User: What is the target, and where does the nanobody sit on it? These are the starting sequences.

Target: MRIKFTPLYKKSLKKLKKKHYNLQLLDECVTAIVTRDKKLLKKHKAHKLTNYYELHIQNDWLLEYTFDKNTGELILILIDTGNHDDLKRKKY

Nanobody: QLQLVETGGGLVKPGGSLRLSCVVSGFTVSSYLMAWVRQAPGKELEWVSDIYAKNGNTYYADSVKGRFTISTDNAKNTLYLQMSSLKPEDTAVYYCARLDVSAVSYRYYWGQGTQVTVSS

Folding the sequences together gives this model.
């Protein structure tokens, strides 16, 4: 499974890094998606919305993601991350 | 310090079998998402299979599903790809890869590859 990072995700991640968020928790959640870890995804309340998936890294820290299929592989697209205020639909 | 060394490639007839091995050093194979990736001459890299030994989950590309089996031997710190029912289309250089997924990057660490040639 290949991973793509959107410009929006990269921008939001820089903000969280400056705020000293524990990025290891985000790494663990992305690894759970890529490795199809059903138990860990359930623990993080991973669920499908109309246009994308969402999971809870922590109480007010979300990850938005989706999948695209290319010939020969599945592609994970990391769309955005942050708290509920950061993820308002204006970013969409 | 990271090393991934692929072996077990060679020439094999269609319908034959081959086992690729990847001996790793500088990290524990069971601690990371490990993959086999191949590149045929003049073509893009193709994701063949991956394994995460911590949860036992595996993935196979549709082109190899049912014919290839990925596995690890943690005692030998080695990744395997058992290939069967080989086809000319499987001819490629096969790379062992470690995937690092971080919050900011998606990175492979690769070996030098081993050539597999399926020809009559």
């Amino acid at each position: 499974m290949r991973i793509k990072f959107t410009p929006l995700y990269k921008k939001s991640l820089k903000k969280l890094k400056k705020k000293h968020y524990n990025l290891q928790l985000l790494d663990e959640c992305v690894t759970a998606i890529v490795t199809r870890d059903k138990k860990l995804l359930k623990k993080h309340k991973a669920h499908k919305l109309t246009n994308y998936y969402e999971l809870h890294i922590q109480n007010d820290w979300l990850l938005e993601y989706t999948f695209d299929k290319n010939t020969g592989e599945l592609i994970l697209i990391l769309i955005d991350t942050g708290n509920h205020d950061d993820l308002k639909r204006k970013k969409y | 310090q990271l090393q991934l060394v692929e072996t077990g490639g060679g020439l094999v007839k269609p319908g034959g079998s081959l086992r690729l091995s990847c001996v790793v050093s500088g990290f524990t194979v069971s601690s990371y998402l490990m993959a086999w990736v191949r590149q045929a001459p003049g073509k893009e890299l193709e994701w063949v299979s991956d394994i995460y030994a911590k949860n036992g989950n595996t993935y196979y590309a549709d082109s190899v599903k049912g014919r290839f089996t990925i596995s690890t031997d943690n005692a030998k710190n080695t990744l395997y790809l058992q290939m069967s029912s080989l086809k000319p289309e499987d001819t490629a250089v096969y790379y062992c890869a470690r995937l690092d997924v971080s919050a900011v990057s998606y990175r492979y660490y690769w070996g030098q590859g081993t050539q597999v040639t399926v020809s009559s």

Advisor: The target is a Lactobacillus mRNA interferase toxin of the RelE/StbE family, from a type II toxin-antitoxin system. The binder's CDR3 lies against the target's N-terminal segment, M1 to F5, and a helical surface bearing Y9, L13, L26 and D27. CDR1 and CDR2 meet target T31 and V34 to R36. Numbering is sequential along each chain, not by an antibody scheme. All structures and binding changes here are computed, not measured in the lab.

User: Does the nanobody bind the target better with Y59→E?

Advisor: No, predicted binding is about the same. The CDR2 tyrosine only grazes target R36 and G72, while glutamate rests against R36 and forms a salt bridge. The cost of taking those charges out of water may cancel their attraction. The starting design remains the baseline.

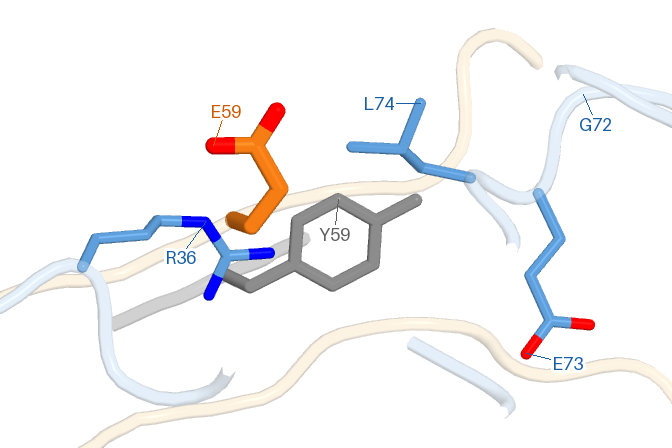
Y59→E, with the old side chain gray, the new one orange, and target R36, G72, E73 and L74 blue. Throughout, dashed lines are the polar contacts of just the one model drawn; the discussion ignores those that don't recur across predictions.

User: What is the net effect of N55→T?

Advisor: No net effect is predicted. This CDR2 asparagine brushes target T35 and D37, and threonine brushes only D37, so little contact is at stake. The baseline stays.

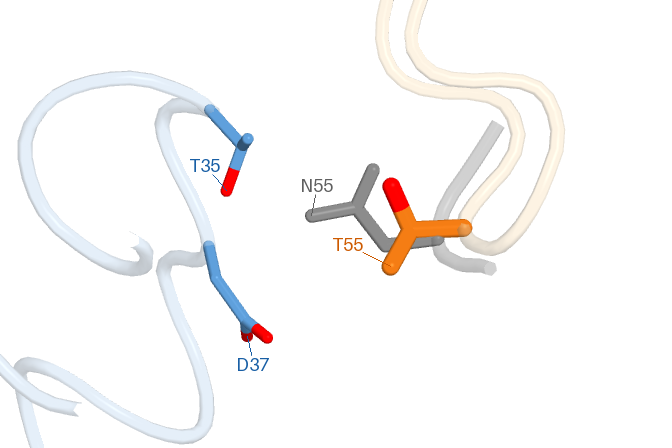
N55→T beside target T35 and D37.

User: Is binding impaired by Y59→I + A103→D?

Advisor: Yes, it is predicted to be impaired. In CDR3, A103 hydrogen-bonds through its backbone to target Y9 and D27 and touches L26. Aspartate loses all of this and just skims target L13, perhaps repelled by D27. The binder shifts, bringing its I59 onto target V34 and its D100 near the like-charged target D27. Neither substitution is isolated, and neither is kept.

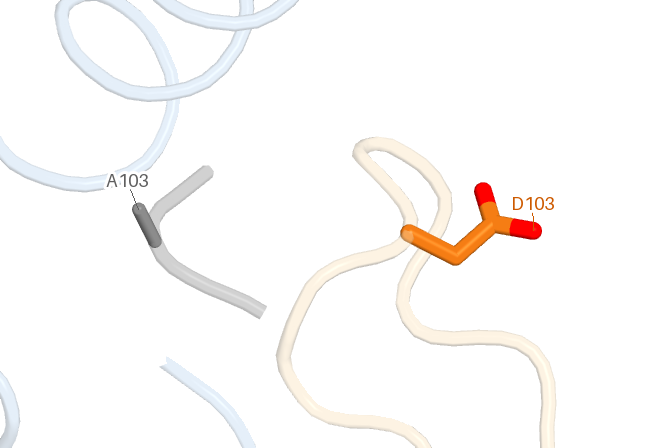
A103→D, with the old binder laid onto the new pose.

User: Does Y52→K + N55→Y + L99→F improve binding?

Advisor: No, the prediction is far worse. In the baseline, binder Y52 lies against target T31 and T35, while binder N55 and L99 make only glancing contacts. The variant has no reliably modelled pose, so contacts cannot show which substitution is responsible.

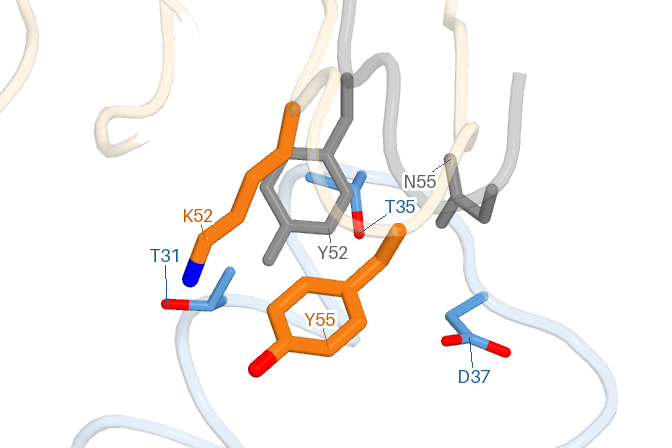
Y52→K + N55→Y near target T31, T35 and D37.

User: What does V104→E do to binding overall?

Advisor: It gives a predicted net gain. The CDR3 valine touches target L13. Glutamate keeps that contact and also reaches target K17, lying along it and forming a salt bridge. It seems to suit a spot where a hydrophobic patch borders a positive charge. Binder V101 also picks up target T31. This variant becomes the baseline.

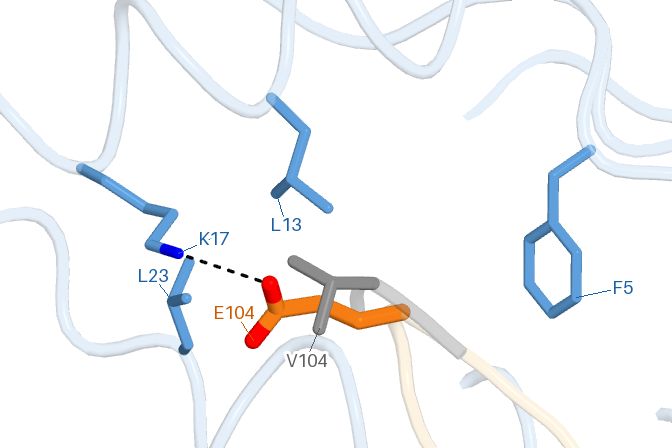
V104→E among target F5, L13, K17 and L23.

User: Does Y106→Q impair binding?

Advisor: No, modelled binding is preserved. The CDR3 tyrosine rests on target I3 and F5. Glutamine gives up F5 but hydrogen-bonds to the backbone of I3, apparently an even trade, with small contact changes elsewhere. The baseline keeps Y106.

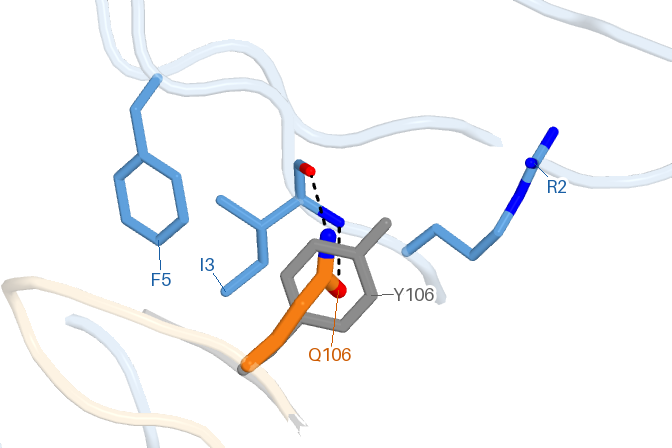
Y106→Q beside target R2, I3 and F5.

User: Is binding better with Y52→D + E104→R?

Advisor: No, it is predicted to be far worse, and no dependable pose emerges. The variant removes the ring lying on target T35 and replaces the partner of target K17 with a positive charge. Repulsion from K17 is plausible, but its share cannot be separated from the loss of the tyrosine.

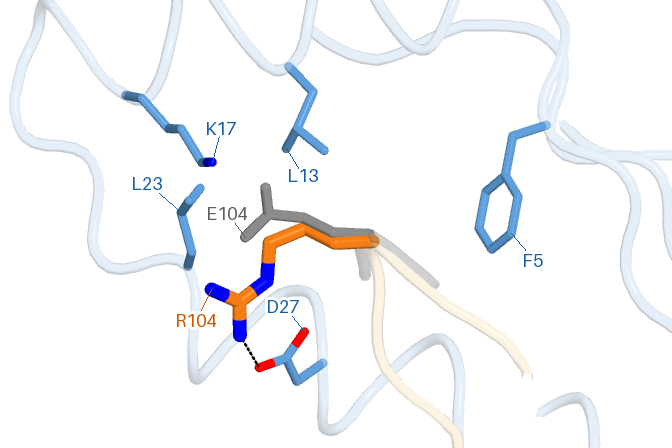
E104→R near target F5, L13, K17, L23 and D27.

User: What is the net effect of altering the baseline by A103→Y + Y106→Q?

Advisor: A net gain in predicted binding. Binder Y103 keeps alanine's backbone hydrogen bonds to target Y9 and D27 and its contact with L26, and extends to L13, K17 and L23. Binder Q106 lies against target R2 and I3, bonding to the I3 backbone. Since Y106→Q alone changes little, the likely source of the gain is the ring filling a leucine-lined surface. Both substitutions join E104 in the baseline.

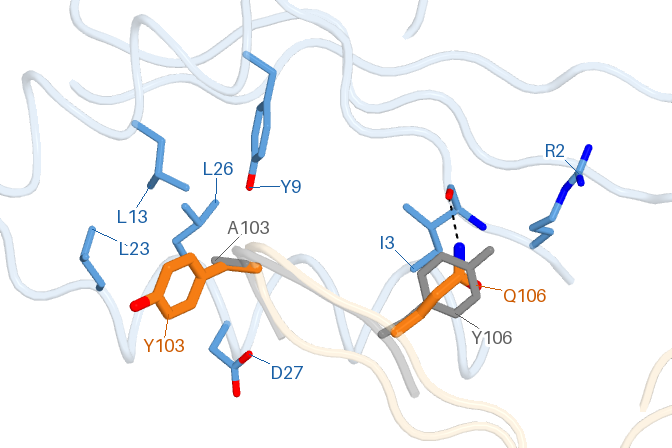
A103→Y + Y106→Q with target R2, I3, Y9, L13, L23, L26 and D27.

User: Is binding impaired by Y103→E?

Advisor: Yes, severely, in the prediction. Glutamate still touches target L13, L23 and L26, but loses the contact with K17 and the backbone hydrogen bond to D27, and puts a negative charge beside that aspartate. An acid probably fits poorly among leucines and next to another acid, which agrees with the earlier variant containing A103→D.

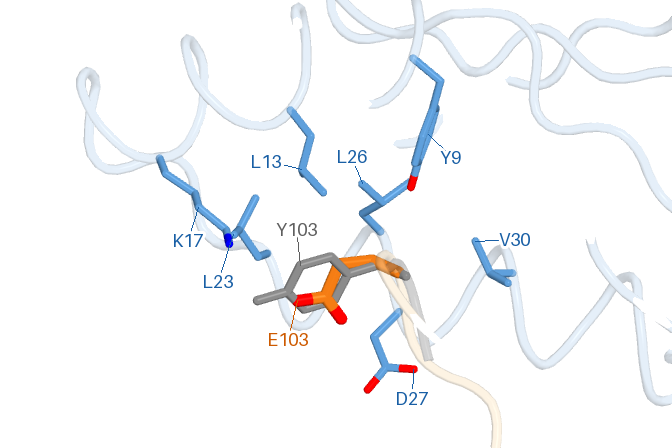
Y103→E among target Y9, L13, K17, L23, L26 and D27.

User: Does the nanobody bind better with N57→W + Y59→D?

Advisor: No, it is expected to bind worse. In CDR2, tryptophan spreads over target V34, T35 and R36 but lacks asparagine's hydrogen bond to the R36 backbone. Binder position 59 leaves target R36 and L74 and only grazes M1. The pose shifts, and the salt bridge from binder D50 to target R36 disappears. Added bulk does not seem to replace this polar network, though either substitution could be disrupting it.

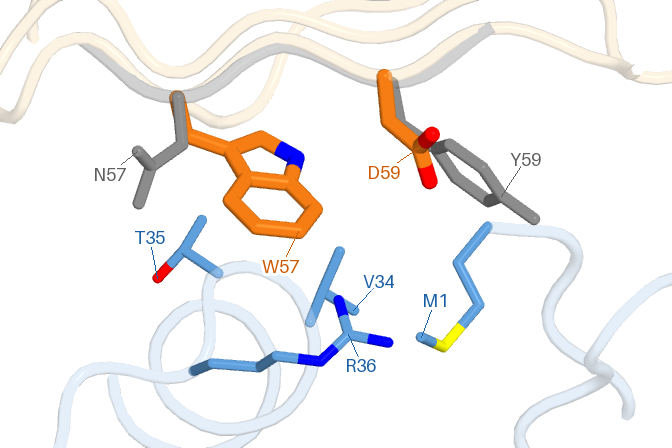
N57→W + Y59→D near target M1, V34, T35 and R36, with the old binder laid onto the new pose.

User: What is the overall effect of Y103→A + E104→A?

Advisor: A predicted net loss. Binder A103 retains the backbone hydrogen bonds but cannot reach target L13, K17 or L23, and binder A104 cannot form the salt bridge with K17. This suggests that the two side chains, taken together, add something beyond the loop's backbone.

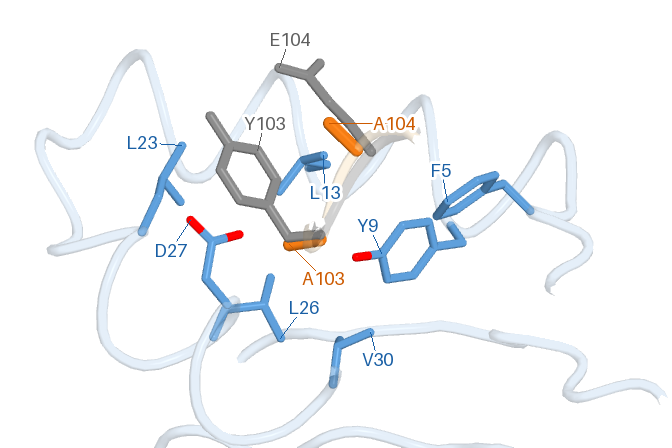
Y103→A + E104→A with target F5, Y9, L13, L23, L26 and D27.

User: Does Y52→L + Y59→E impair binding?

Advisor: Yes, computed binding is impaired. Leucine still touches target T35, but binder N55 loses its hydrogen bond to the T35 backbone. New salt bridges, from binder E59 to target R36 and binder D62 to target K69, do not compensate. Y59→E is neutral in the starting design, so Y52→L is the likelier cause, though here position 59 also loses its contact with target L74.

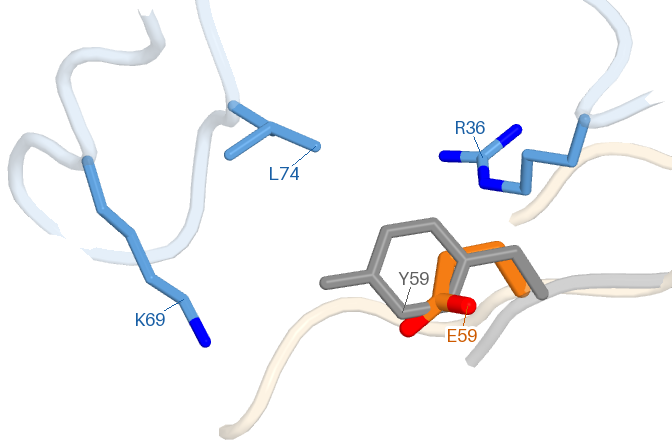
Y59→E near target R36, K69 and L74.

User: Is binding better with L99→I + V101→T + S105→F?

Advisor: Yes, it is predicted to be better, though the contacts of these CDR3 residues do not explain why. Position 99 goes from faint contact to nothing steady, 101 keeps target V34 but loses I3, and 105 only brushes target F5 either way. Elsewhere, binder W47 gains target E73 and binder Q106 bonds to the backbone of target M1, while binder Y59 and Y103 lose target L74 and K17, respectively. The loop may settle differently. All three substitutions enter the baseline, with no individual credit.

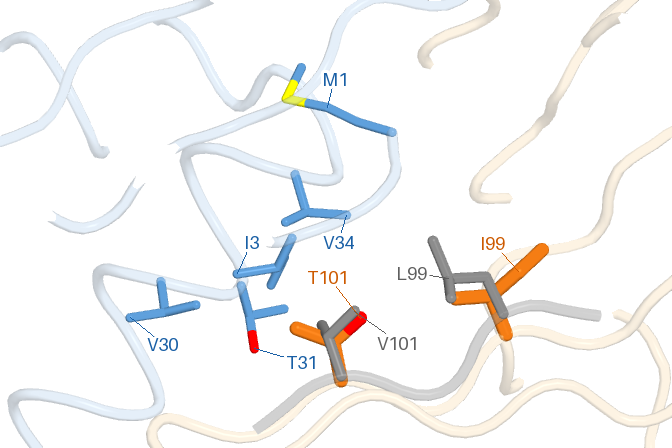
L99→I + V101→T near target M1, I3, V30, T31 and V34.

User: What is the net effect of L33→G + T101→Y?

Advisor: A large predicted loss. In CDR1, L33 only skims target V34, and glycine makes no steady contact. Binder Y101 touches target I3 as well as V34, but binder D50 loses its salt bridge with target R36. Glycine may remove support for the loops, or tyrosine may crowd them; this variant cannot distinguish the two.

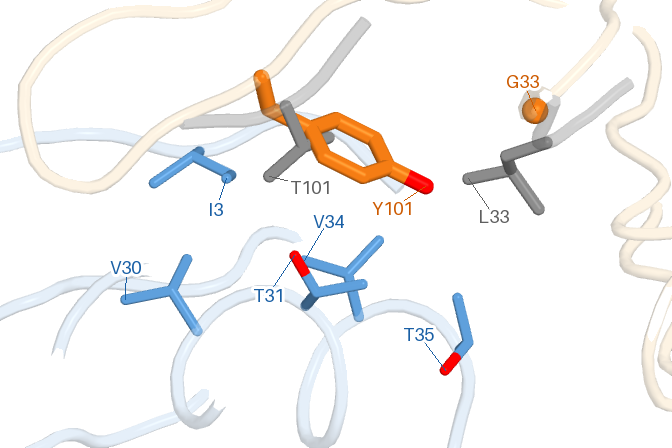
L33→G + T101→Y near target I3, V30, T31, V34 and T35.

User: Is binding impaired by F105→T?

Advisor: No, it is preserved in the prediction. Both side chains merely graze target F5, so the binder appears not to need a ring here. The baseline keeps F105.

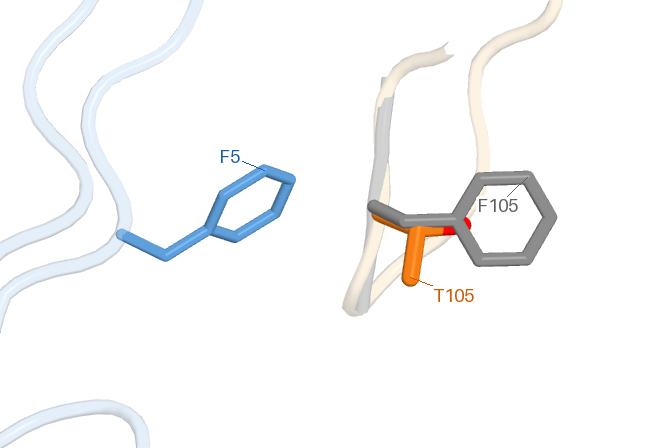
F105→T beside target F5.

User: Does Y52→N + T101→I + Y103→I give better binding?

Advisor: No, modelled binding is far worse. Binder N52 hydrogen-bonds to target T35, but binder N55 loses its own bonds to that residue. Binder I101 keeps target V34. Binder I103 still meets the target's leucines but loses the backbone hydrogen bond to D27. The lost bonds in either loop could contribute.

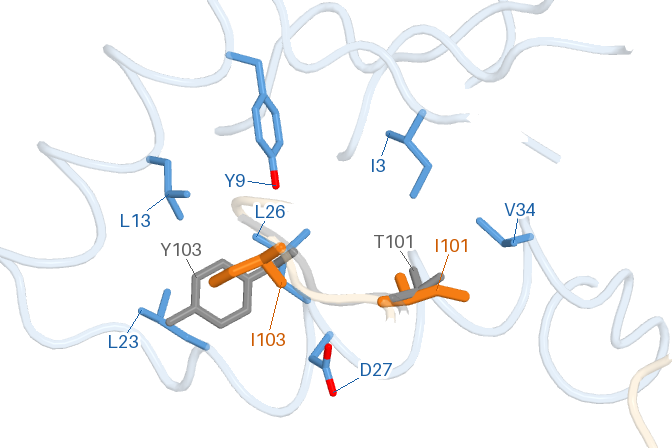
T101→I + Y103→I with target I3, Y9, L13, L23, L26, D27 and V34.

User: What does Y52→R do to binding overall?

Advisor: It brings a large predicted loss. Arginine touches target T35 as tyrosine does, yet binder N55 again loses its bond to the T35 backbone. That is a modest contact change for such a drop. The ring may help hold CDR2 in shape, which would fit the poorer predictions for every variant replacing it.

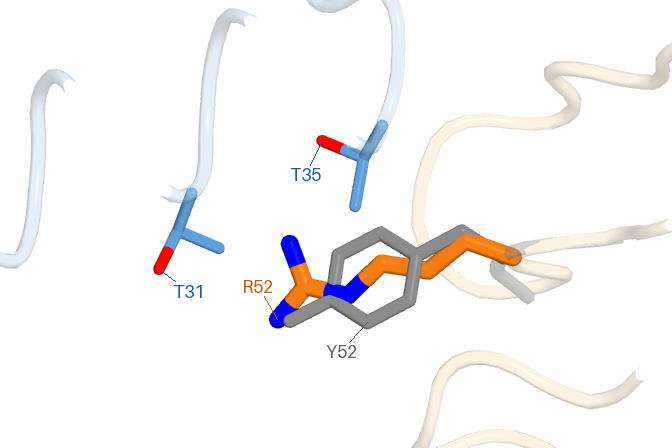
Y52→R beside target T31 and T35.

User: Which design comes out best overall?

Advisor: The one carrying L99→I + V101→T + A103→Y + V104→E + S105→F + Y106→Q, all in CDR3. It is predicted to bind far better than the start, with a confidently modelled interface.

Final sequence: QLQLVETGGGLVKPGGSLRLSCVVSGFTVSSYLMAWVRQAPGKELEWVSDIYAKNGNTYYADSVKGRFTISTDNAKNTLYLQMSSLKPEDTAVYYCARIDTSYEFQRYYWGQGTQVTVSS

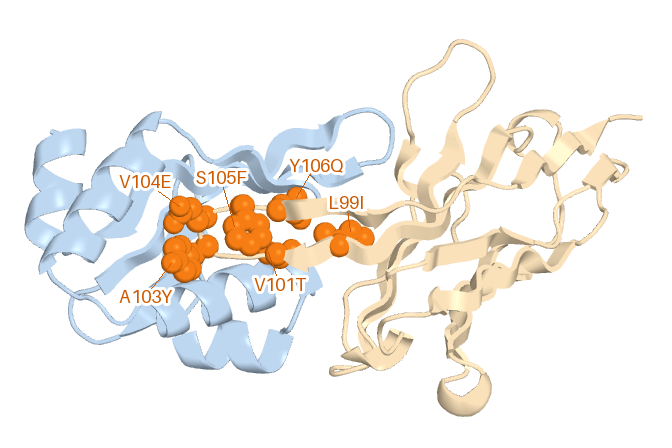
The final complex, with the target pale blue, the binder pale orange, and side chains that differ from the start as orange spheres.

User: What does this target want from a binder?

Advisor: In CDR3, the predictions favor tyrosine at 103, covering target L13, L23 and L26 while its backbone bonds to Y9 and D27, and glutamate at 104, paired with target K17. Binder position 106 can meet the target's N-terminal strand with glutamine or tyrosine. Binder I99, T101 and F105 are favored as a group, though threonine serves about equally at 105.

In CDR2, they favor keeping Y52 against target T35, with the polar binder residues D50, N55 and N57 holding target T35 and R36. They disfavor replacing Y52 or placing an acid at 103, near target D27. On the evidence of combined substitutions only, they also argue against arginine at 104, tryptophan at 57, and glycine at 33 with tyrosine at 101. An added salt bridge from binder position 59 brings no predicted benefit, and extra contacts tend not to pay when existing hydrogen bonds or salt bridges are lost.